# Designing an antibody Fv against a GNAT family N-acetyltransferase

How can an antibody grip a surface where charged side chains, exposed backbone and hydrophobic groups lie side by side? Polar groups that give up water need new partners, while nonpolar ones need a close fit. That is the problem at this site on a GNAT family N-acetyltransferase from Erysipelothrix.

Target sequence: MKLERVVYPMIRHATLEDLNILLDLDNDIEYSEMENIIKLERVLVYENEDKLIGWLRYNMFWDHIPFLNKLYILKPYRNKGIGLELMNYWETELRAMGHYLAMTSSLAEESAQHFYRKLEYQDAGSFVLPGENLEIIFVKQLGQV

Starting design: VH: QVQLVQSGAEVKKPGSSVKVSCKASGYTFRTYRIHWVRQAPGQGLEWIGYILAYSDLEEYNQKFKDKATITADESTNTAYMELSSLRSEDTAVYYCARGSPAFGYWGQGTLVTVSS VL: DIQMTQSPSTLSASVGDRVTITCSASSSVFRFHWYQQKPGKAPKLLIYTTSKLASGVPARFSGSGSGTEFTLTISSLQPDDFATYYCHQNSQDSDTFGQGTKVEVK

Predicted starting complex, target first:
């Protein structure tokens, strides 16, 4: 008899129990800030067989517009739709919370910009930090069906 | 309670290889990075790379990318670092350290001496 | 790679002195730490995340700074504090140590 397997690649909010592993996976954030955004429920994790293989973290632009700061999938698990699942989950939650805009950014030379464009994010400007390359700002309107 | 115990000192000839072990205890091995750091005689600390068994993630300092190979065995809670094509300049003490907020726990160090 | 430069490289001091060691990074760092090392021993974590004392570290040690400039201070040097001190950053995908500051008896 062939068993039908339902794989639940589980997206959930991170908890403080995830803090140490997230800090070891993600070197682009201060230790105290990761703790803060976990407590604010602003970190999503993609868990497969008790491994965190992807995560999404955001904060608030102008204190009220969700701004995606990190979307990362471990190299062996890329190009399998996991990033899209995380984005869809996130945007769905933002709509349920009453947000009508989402923002993110990407370096102009990185392929990540094409991912956001496919998700209907639109150019909203750019900036250059000292000693760094051009960063493109993206915006997406969430408030419509 | 957290301990990192390294293998003993090695004397090697130029051109050979060496594999240093770092056995961990007192914590959940797979969920913390194990880093390798070297210190040549009279010199400072130099980061080599790490392994995170949790995700099979490993990263190397560009300088050591063709010199060092870092592996882990979860069944024995042991990390390994293999150095290839040894030269006299590779003579150093090699430390393993557990990543956390910082390197709070270090092995005792392994002296690798490369001489003809 | 982020370069970490300590100043001074060597410091002569007496018991009771206030000792200040600085570390400059070539670009902004988010995760910054200090270690103490005595001859023949592994480094020992002293201060993590800029200013938090590791377990068992005396209150005479303090750390401060942000961005590219960081400072370790020993408010009143004790005999046990003659050692070499290293700064360390592990922001982004790299780890870098400063070259070390040896604090030796005057």
């Amino acid at each position: 008899m062939k068993l039908e397997r339902v794989v639940y690649p589980m997206i959930r909010h991170a908890t403080l129990e995830d803090l140490n592993i997230l800090l070891d996976l993600d070197n682009d954030i201060e230790y105290s800030e990761m703790e803060n955004i976990i407590k604010l429920e602003r970190v999503l994790v993609y868990e497969n067989e008790d491994k965190l293989i992807g995560w999404l973290r955001y904060n608030m632009f102008w204190d009220h517009i969700p701004f995606l700061n990190k979307l990362y999938i471990l190299k062996p698990y890329r190009n399998k739709g996991i990033g899209l699942e995380l984005m869809n989950y996130w945007e769905t939650e933002l709509r349920a919370m009453g947000h009508y805009l989402a923002m993110t950014s990407s370096l102009a030379e990185e392929s990540a910009q094409h991912f956001y464009r496919k998700l209907e994010y639109q150019d909203a400007g750019s900036f250059v930090l000292p000693g760094e390359n051009l960063e493109i700002i993206f915006v997406k309107q969430l408030g419509q069906v | 309670q957290v301990q990192l115990v390294q293998s003993g000192a090695e004397v090697k000839k130029p051109g050979s290889s060496v594999k240093v072990s770092c056995k961990a205890s007192g914590y959940t091995f797979r969920t913390y990075r194990i880093h390798w750091v070297r210190q040549a005689p009279g010199q400072g600390l130099e980061w080599i790379g790490y392994i995170l068994a949790y995700s099979d993630l490993e990263e190397y300092n560009q300088k050591f990318k063709d010199k060092a190979t870092i592996t882990a065995d979860e069944s024995t809670n042991t990390a390994y670092m293999e150095l290839s094509s040894l030269r006299s300049e590779d003579t150093a003490v090699y430390y393993c350290a557990r990543g956390s907020p910082a390197f709070g726990y270090w092995g005792q160090g392994t002296l690798v001496t490369v001489s003809s | 790679d982020i370069q970490m430069t300590q100043s001074p490289s060597t410091l002569s001091a007496s018991v009771g002195d206030r000792v200040t060691i600085t570390c400059s990074a070539s670009s902004s760092v988010f995760r910054f730490h200090w270690y103490q090392q005595k001859p023949g021993k592994a480094p020992k974590l002293l201060i993590y995340t800029t200013s938090k004392l590791a377990s068992g570290v005396p209150a005479r040690f303090s750390g401060s700074g942000s961005g590219t400039e960081f400072t370790l201070t020993i408010s009143s040097l004790q005999p046990d504090d003659f050692a070499t001190y290293y700064c360390h950053q592990n922001s982004q995908d790299s780890d870098t140590f400063g070259q070390g500051t040896k604090v030796e008896v005057k």

All structures, and the outcomes drawn from comparing them, are computed rather than measured.

H: and L: mark the binder's heavy and light chains, each numbered sequentially, and residues without a prefix belong to the target. Each variant is made from and compared with the baseline, the best design so far.

## H:Y32D

Q: What is the expected effect of H:Y32D on binding?

A: It is expected to diminish binding, so the baseline stays. In CDR-H1, H:Y32 rests against N20 and hydrogen-bonds to it. Aspartate may be too short to do the same, but the variant has no reliable pose to check.

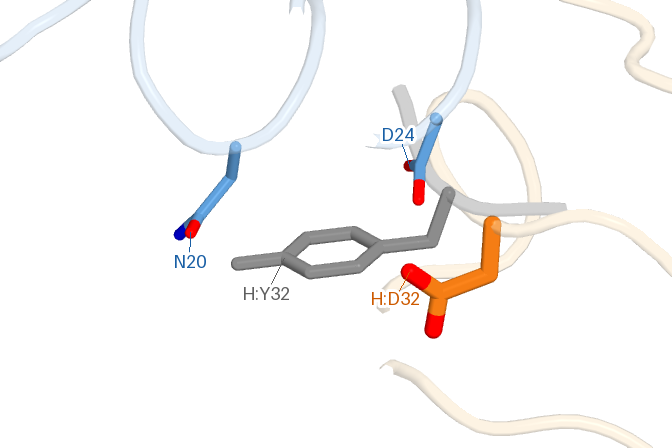
H:Y32D near N20 and D24, with the old side chain gray, the new one orange and target residues blue. Each close-up shows one of several predicted models, with close polar atoms joined by dashes; only those that persist from model to model count as bonds in the text.

## H:R33H

Q: Does H:R33H strengthen the binder's hold on the target?

A: No, predicted binding gets weaker, and arginine stays. H:R33, also in CDR-H1, lies against D24 and hydrogen-bonds to its backbone. The variant cannot be placed confidently, but a shorter, mostly neutral histidine probably suits this acidic spot less well.

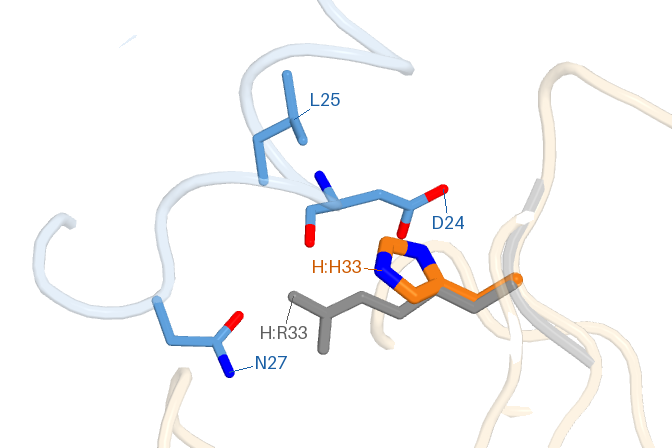
H:R33H laid onto the earlier design's pose, with D24, L25 and N27.

## H:A102I

Q: Is H:A102I good or bad for binding?

A: Bad, by prediction, so it is dropped. H:A102 in CDR-H3 only grazes Y31. A branched isoleucine may crowd the loop, although its contacts cannot be modelled reliably.

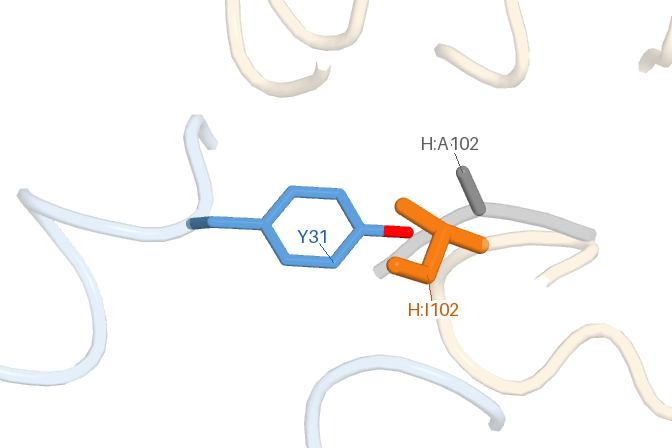
H:A102I laid onto the earlier design's pose, beside Y31.

## H:S55D

Q: Is H:S55D worth synthesizing for tighter binding?

A: No, it is predicted to bind worse and is set aside. H:S55 in CDR-H2 sits against L74. No dependable pose emerges for aspartate, but burying a charge beside leucine would plausibly be costly.

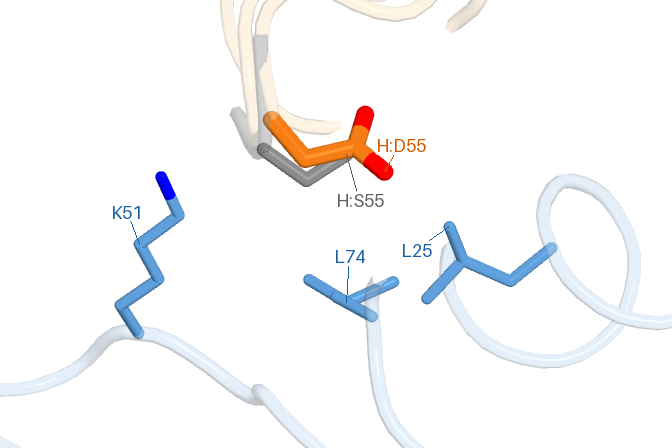
H:S55D with L25, K51 and L74.

## H:S55A + H:A102G

Q: In what direction, if any, would H:S55A + H:A102G move binding?

A: Upward, in the prediction, and this variant becomes the baseline. H:A55 keeps serine's contact with L74, while H:G102 makes a backbone hydrogen bond to Y31, which alanine hardly reached.

Elsewhere, H:D56 gains a salt bridge with K51, and L:S91 and L:Q92 gain hydrogen bonds to N27. The bonds from H:Y32 to N20 and H:P101 to Y31 disappear, as does the packing of H:R33 against D24. The mutations arrive together, so neither can take the credit alone.

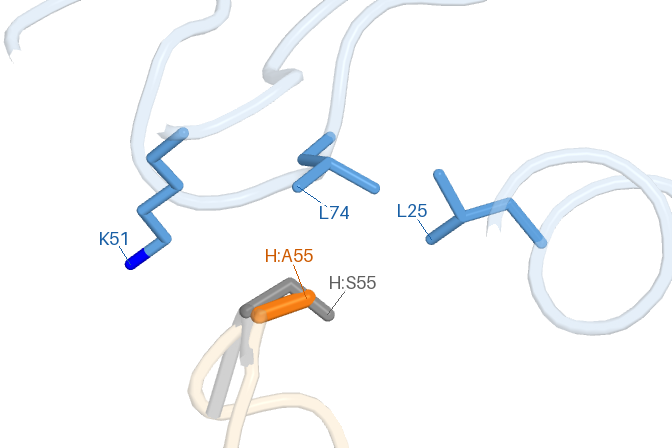
H:S55A with L25, K51 and L74.

## L:R31Y

Q: Is L:R31Y a favorable change for binding?

A: No, it is predicted to be strongly unfavorable and is discarded. L:R31 in CDR-L1 hydrogen-bonds to N27 and to the backbone of L23, D26 and I29, and touches L23, N27 and Y31. Tyrosine gives no trustworthy pose. Its hydroxyl probably cannot replace a guanidinium group that donates to several carbonyls at once.

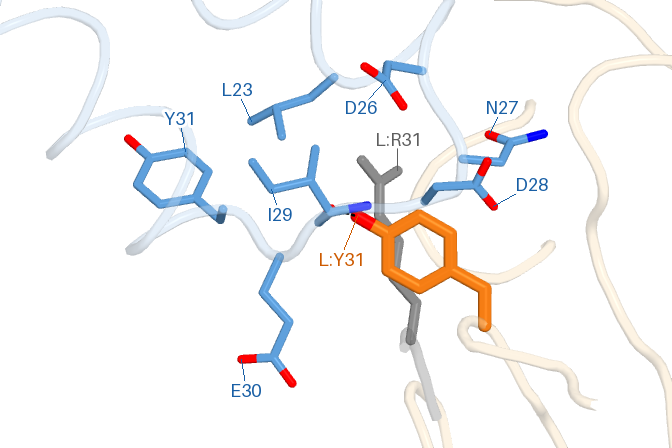
L:R31Y with L23 and the stretch from D26 to Y31.

## H:Y54K

Q: What effect should we expect from H:Y54K?

A: It is expected to enhance binding and joins the baseline. In CDR-H2, tyrosine lay against I21, K51 and L52 and bonded to the L52 backbone. Lysine still touches I21, forms salt bridges with E47 and D50, and hydrogen-bonds to the D50 backbone, while its own backbone bonds to that of L52. Matching the nearby acids probably helps.

H:R30 also engages D50, and H:Y32 regains its bond to N20. The contacts of H:A55 with L74, H:S100 with D24 and L:R31 with the L23 backbone are lost.

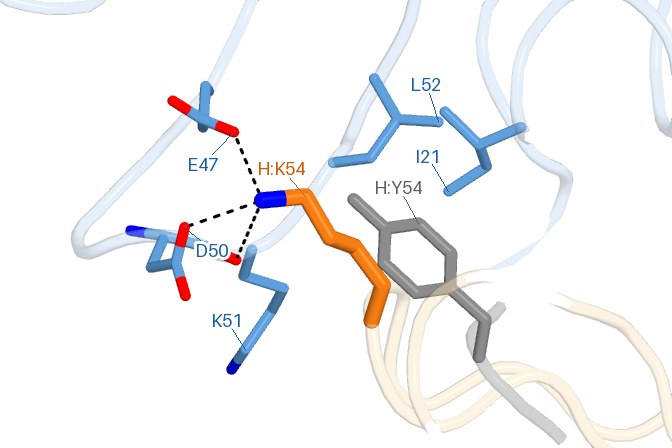
H:Y54K with I21, E47, D50, K51 and L52.

## H:A55S

Q: Does H:A55S tighten the binder's grip?

A: No, predicted binding stays roughly where it was, and the baseline keeps alanine. Serine trades packing against L52 for a hydrogen bond to its backbone, and retains the main-chain bond to Y77. L:R31 gains a bond to Y31. This reversal hints that H:A102G drove the earlier paired gain, though the neighboring H:54 has since changed.

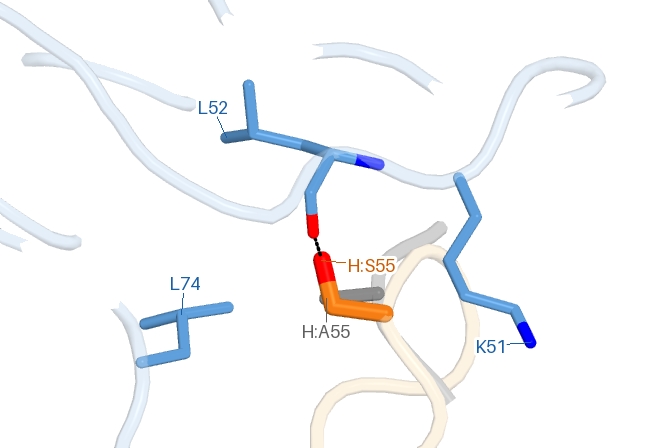
H:A55S with K51, L52 and L74.

## H:R33N + H:K54E

Q: Good or bad for binding: H:R33N + H:K54E?

A: Very bad, as computed, and neither is kept. In the baseline, H:R33 contacts D24 and L25 and forms a salt bridge with D24, while H:K54 pairs with E47 and D50. The variant cannot be placed with confidence. Removing one positive charge and reversing another likely spoils the match to these acids, but the two effects cannot be separated.

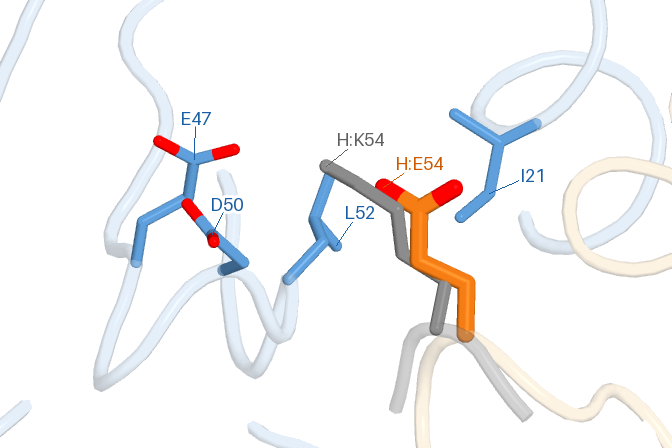
H:K54E with I21, E47, D50 and L52.

## L:R31M

Q: Is L:R31M worth making if the goal is tighter binding?

A: No, it is predicted to bind worse, so arginine remains. Methionine still touches N27 but loses Y31 and the hydrogen bonds to the D26 and I29 backbone. H:P101 also loses contact with Y31. As with tyrosine, bulk seems a poor substitute for arginine's hydrogen-bond donors.

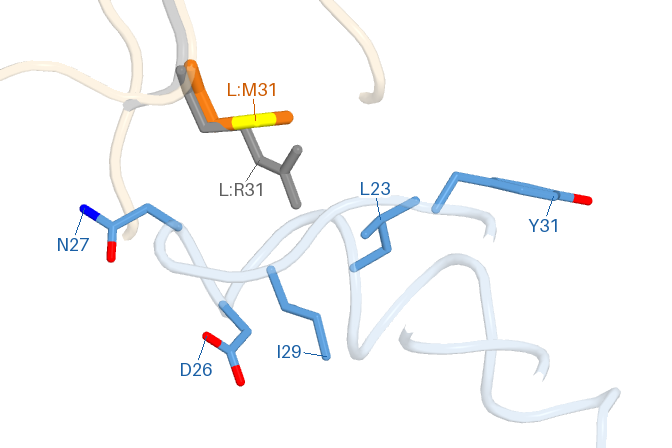
L:R31M with L23, D26, N27, I29 and Y31.

## H:A55Y

Q: Which way, if any, would H:A55Y move binding?

A: Predicted binding moves upward, giving a new baseline. Alanine touched L52 and made a backbone bond to Y77, whereas tyrosine lies against K51, I53 and L74. Its ring probably covers nonpolar surface that alanine, serine and aspartate cannot.

H:S100 and L:R31 recover their bonds to D24 and L23 respectively, and L:T49 meets Y31. H:R30 loses its bonds to D50, and H:Y32 its bond to N20.

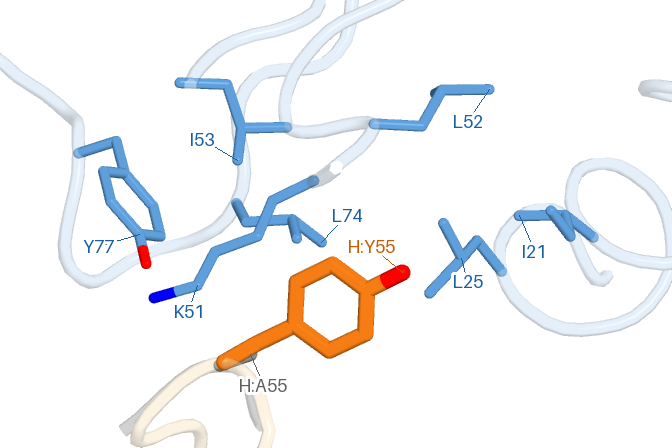
H:A55Y, with the old binder laid onto the new pose, among residues including K51, L52, I53, L74 and Y77.

## L:S91G

Q: Would L:S91G be favorable for binding?

A: Yes, it is predicted to be favorable and is carried forward. This CDR-L3 position makes a backbone hydrogen bond to N27 both before and after, so the contacts do not explain the gain. Glycine may let the loop adopt its bound shape with less strain.

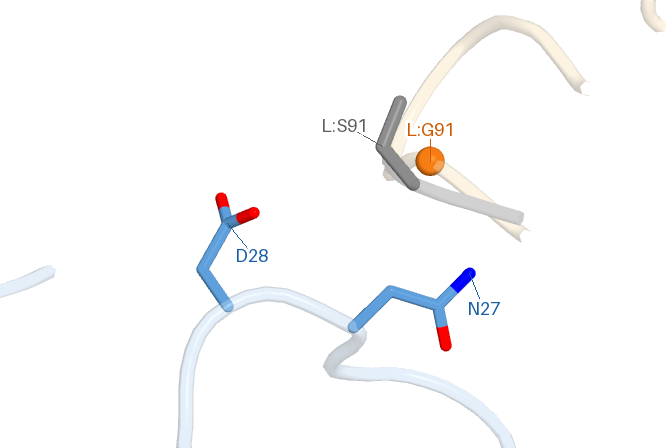
L:S91G with N27 and D28.

## L:Q92E

Q: In short, what is L:Q92E expected to do to binding?

A: It is expected to diminish binding greatly, so glutamine stays. In CDR-L3, L:Q92 hydrogen-bonds to K70 and the backbone of L25 and N27, and rests on Y72. Glutamate keeps that packing, bonds to Y72 and forms a salt bridge with K70. However, it loses the backbone bonds and brings negative charge close to D28, while L:D93 loses its bond to Y72.

These costs apparently outweigh the gains, which include a salt bridge from H:K54 to D50. Glutamate has glutamine's shape but lacks its donor.

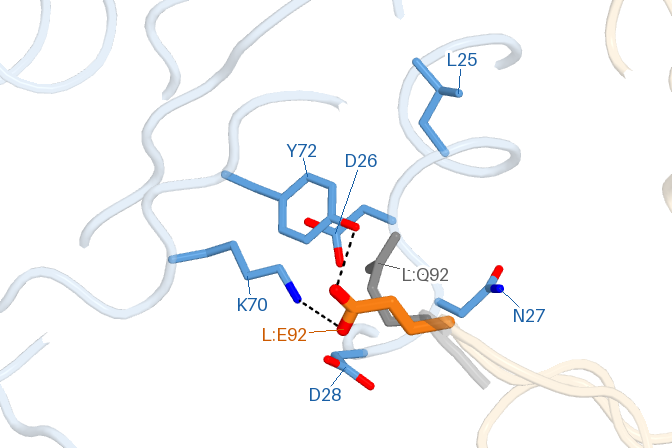
L:Q92E with L25 to D28, K70 and Y72.

## L:G91Q

Q: Does L:G91Q strengthen the hold on the target?

A: No, modelled binding gets far weaker, and glycine is retained. The backbone bond to N27 gives way to a glancing contact, and the pose shifts. Despite new heavy-chain packing against N20, D24 and D50, H:Y55 loses I53, H:E59 its salt bridge with K75, and L:Q92 its bond to L25. With glycine ahead of both serine and glutamine, room here appears limited.

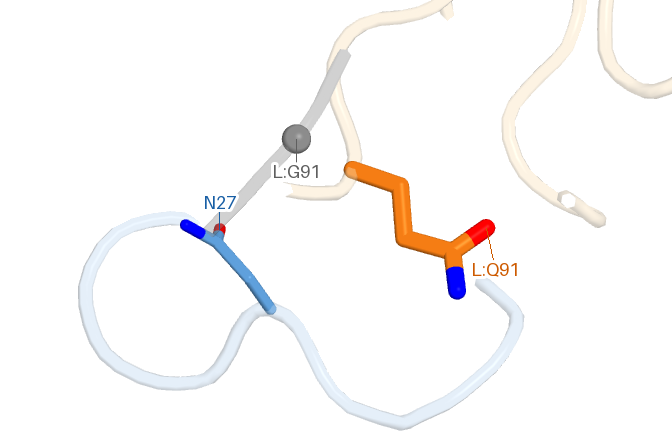
L:G91Q beside N27, with the old binder laid onto the new pose.

## H:L57Y + L:F30V

Q: Is H:L57Y + L:F30V good or bad for binding?

A: Very bad, by prediction, and both are dropped. In CDR-H2, H:Y57 touches P76 as leucine did. In CDR-L1, L:F30 spans D28, I29 and E30, but valine no longer reaches E30. New contacts from H:R33 to D24 and N27 do not compensate. The missing ring is a plausible cause, though this pair cannot establish that.

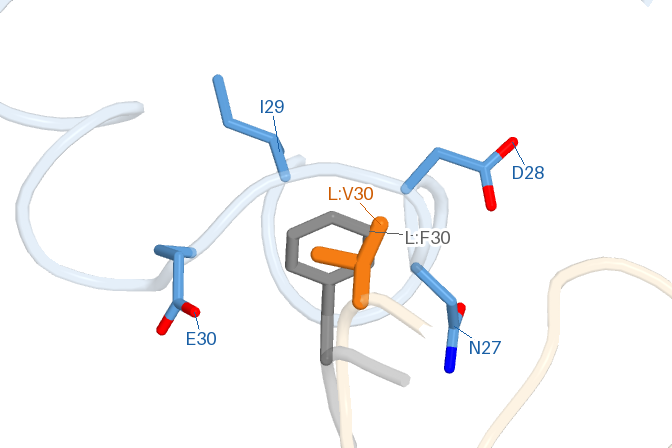
L:F30V with N27, D28, I29 and E30.

## L:F30A

Q: Would L:F30A be worth synthesizing for a tighter binder?

A: No, it is predicted to bind far worse, so phenylalanine stays. Like valine, alanine touches D28 and I29 but misses E30. H:Y55 loses I53 and L:T49 loses Y31, although H:K54 and H:Y55 gain other contacts. Removing the ring is costly even on its own, suggesting that this target loop needs broad coverage.

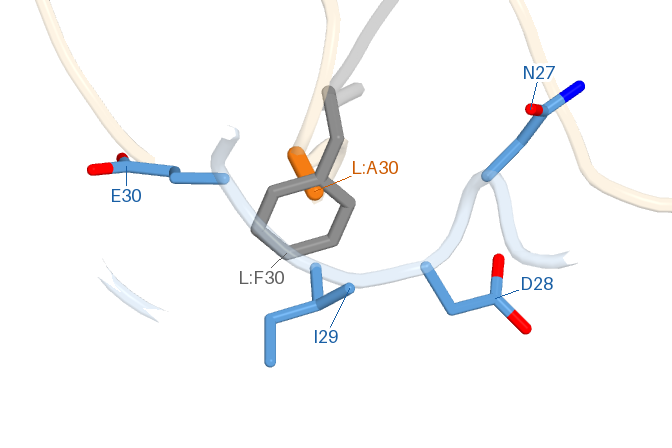
L:F30A with N27, D28, I29 and E30.

## L:S27N

Q: In what direction, if any, would L:S27N shift binding?

A: Predicted binding stays put, and so does the baseline. L:S27 in CDR-L1 just brushes E132, and asparagine makes fuller contact. That contact is probably too peripheral to matter.

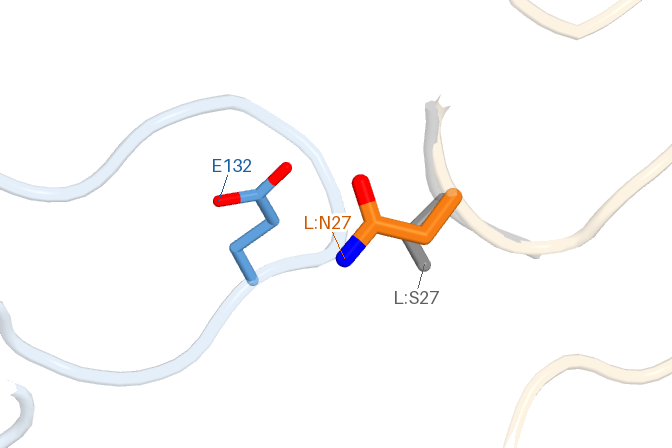
L:S27N beside E132.

## What this target wants from a binder

The best design overall carries H:Y54K + H:S55Y + H:A102G + L:S91G relative to the start. It is predicted to bind far better, and its interface is modelled with confidence.

Final design: VH: QVQLVQSGAEVKKPGSSVKVSCKASGYTFRTYRIHWVRQAPGQGLEWIGYILAKYDLEEYNQKFKDKATITADESTNTAYMELSSLRSEDTAVYYCARGSPGFGYWGQGTLVTVSS VL: DIQMTQSPSTLSASVGDRVTITCSASSSVFRFHWYQQKPGKAPKLLIYTTSKLASGVPARFSGSGSGTEFTLTISSLQPDDFATYYCHQNGQDSDTFGQGTKVEVK

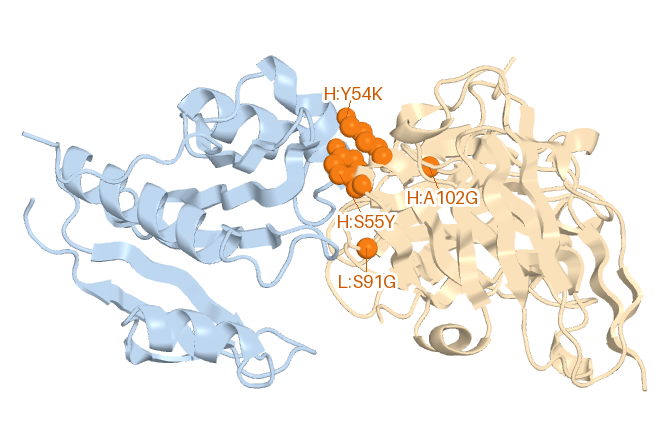
The final complex, with the target pale blue, the binder pale orange and side chains that differ from the start as orange spheres.

Along the target stretch from L23 to Y31, the predictions favor hydrogen-bond donors that reach the backbone: arginine at L:31, glutamine at L:92 and arginine at H:33, which also pairs with the charge of D24. They favor a broad phenylalanine ring at L:30 and glycine at L:91. Glycine probably suits H:102 too, although it is never tested alone.

In CDR-H2, they favor lysine at H:54, near E47 and D50, and tyrosine at H:55, against K51, I53 and L74. The lysine's salt bridges come and go between models, and in the final one it hydrogen-bonds to the D50 backbone without them. H:L57 against P76 and H:E59 paired with K75 complete this side.

The predictions disfavor acidic replacements at H:32, H:55 and L:92, bulky side chains at H:102 and L:91, and small ones at L:30. They also warn against giving up a donor to the target's backbone, even when the replacement offers a new salt bridge.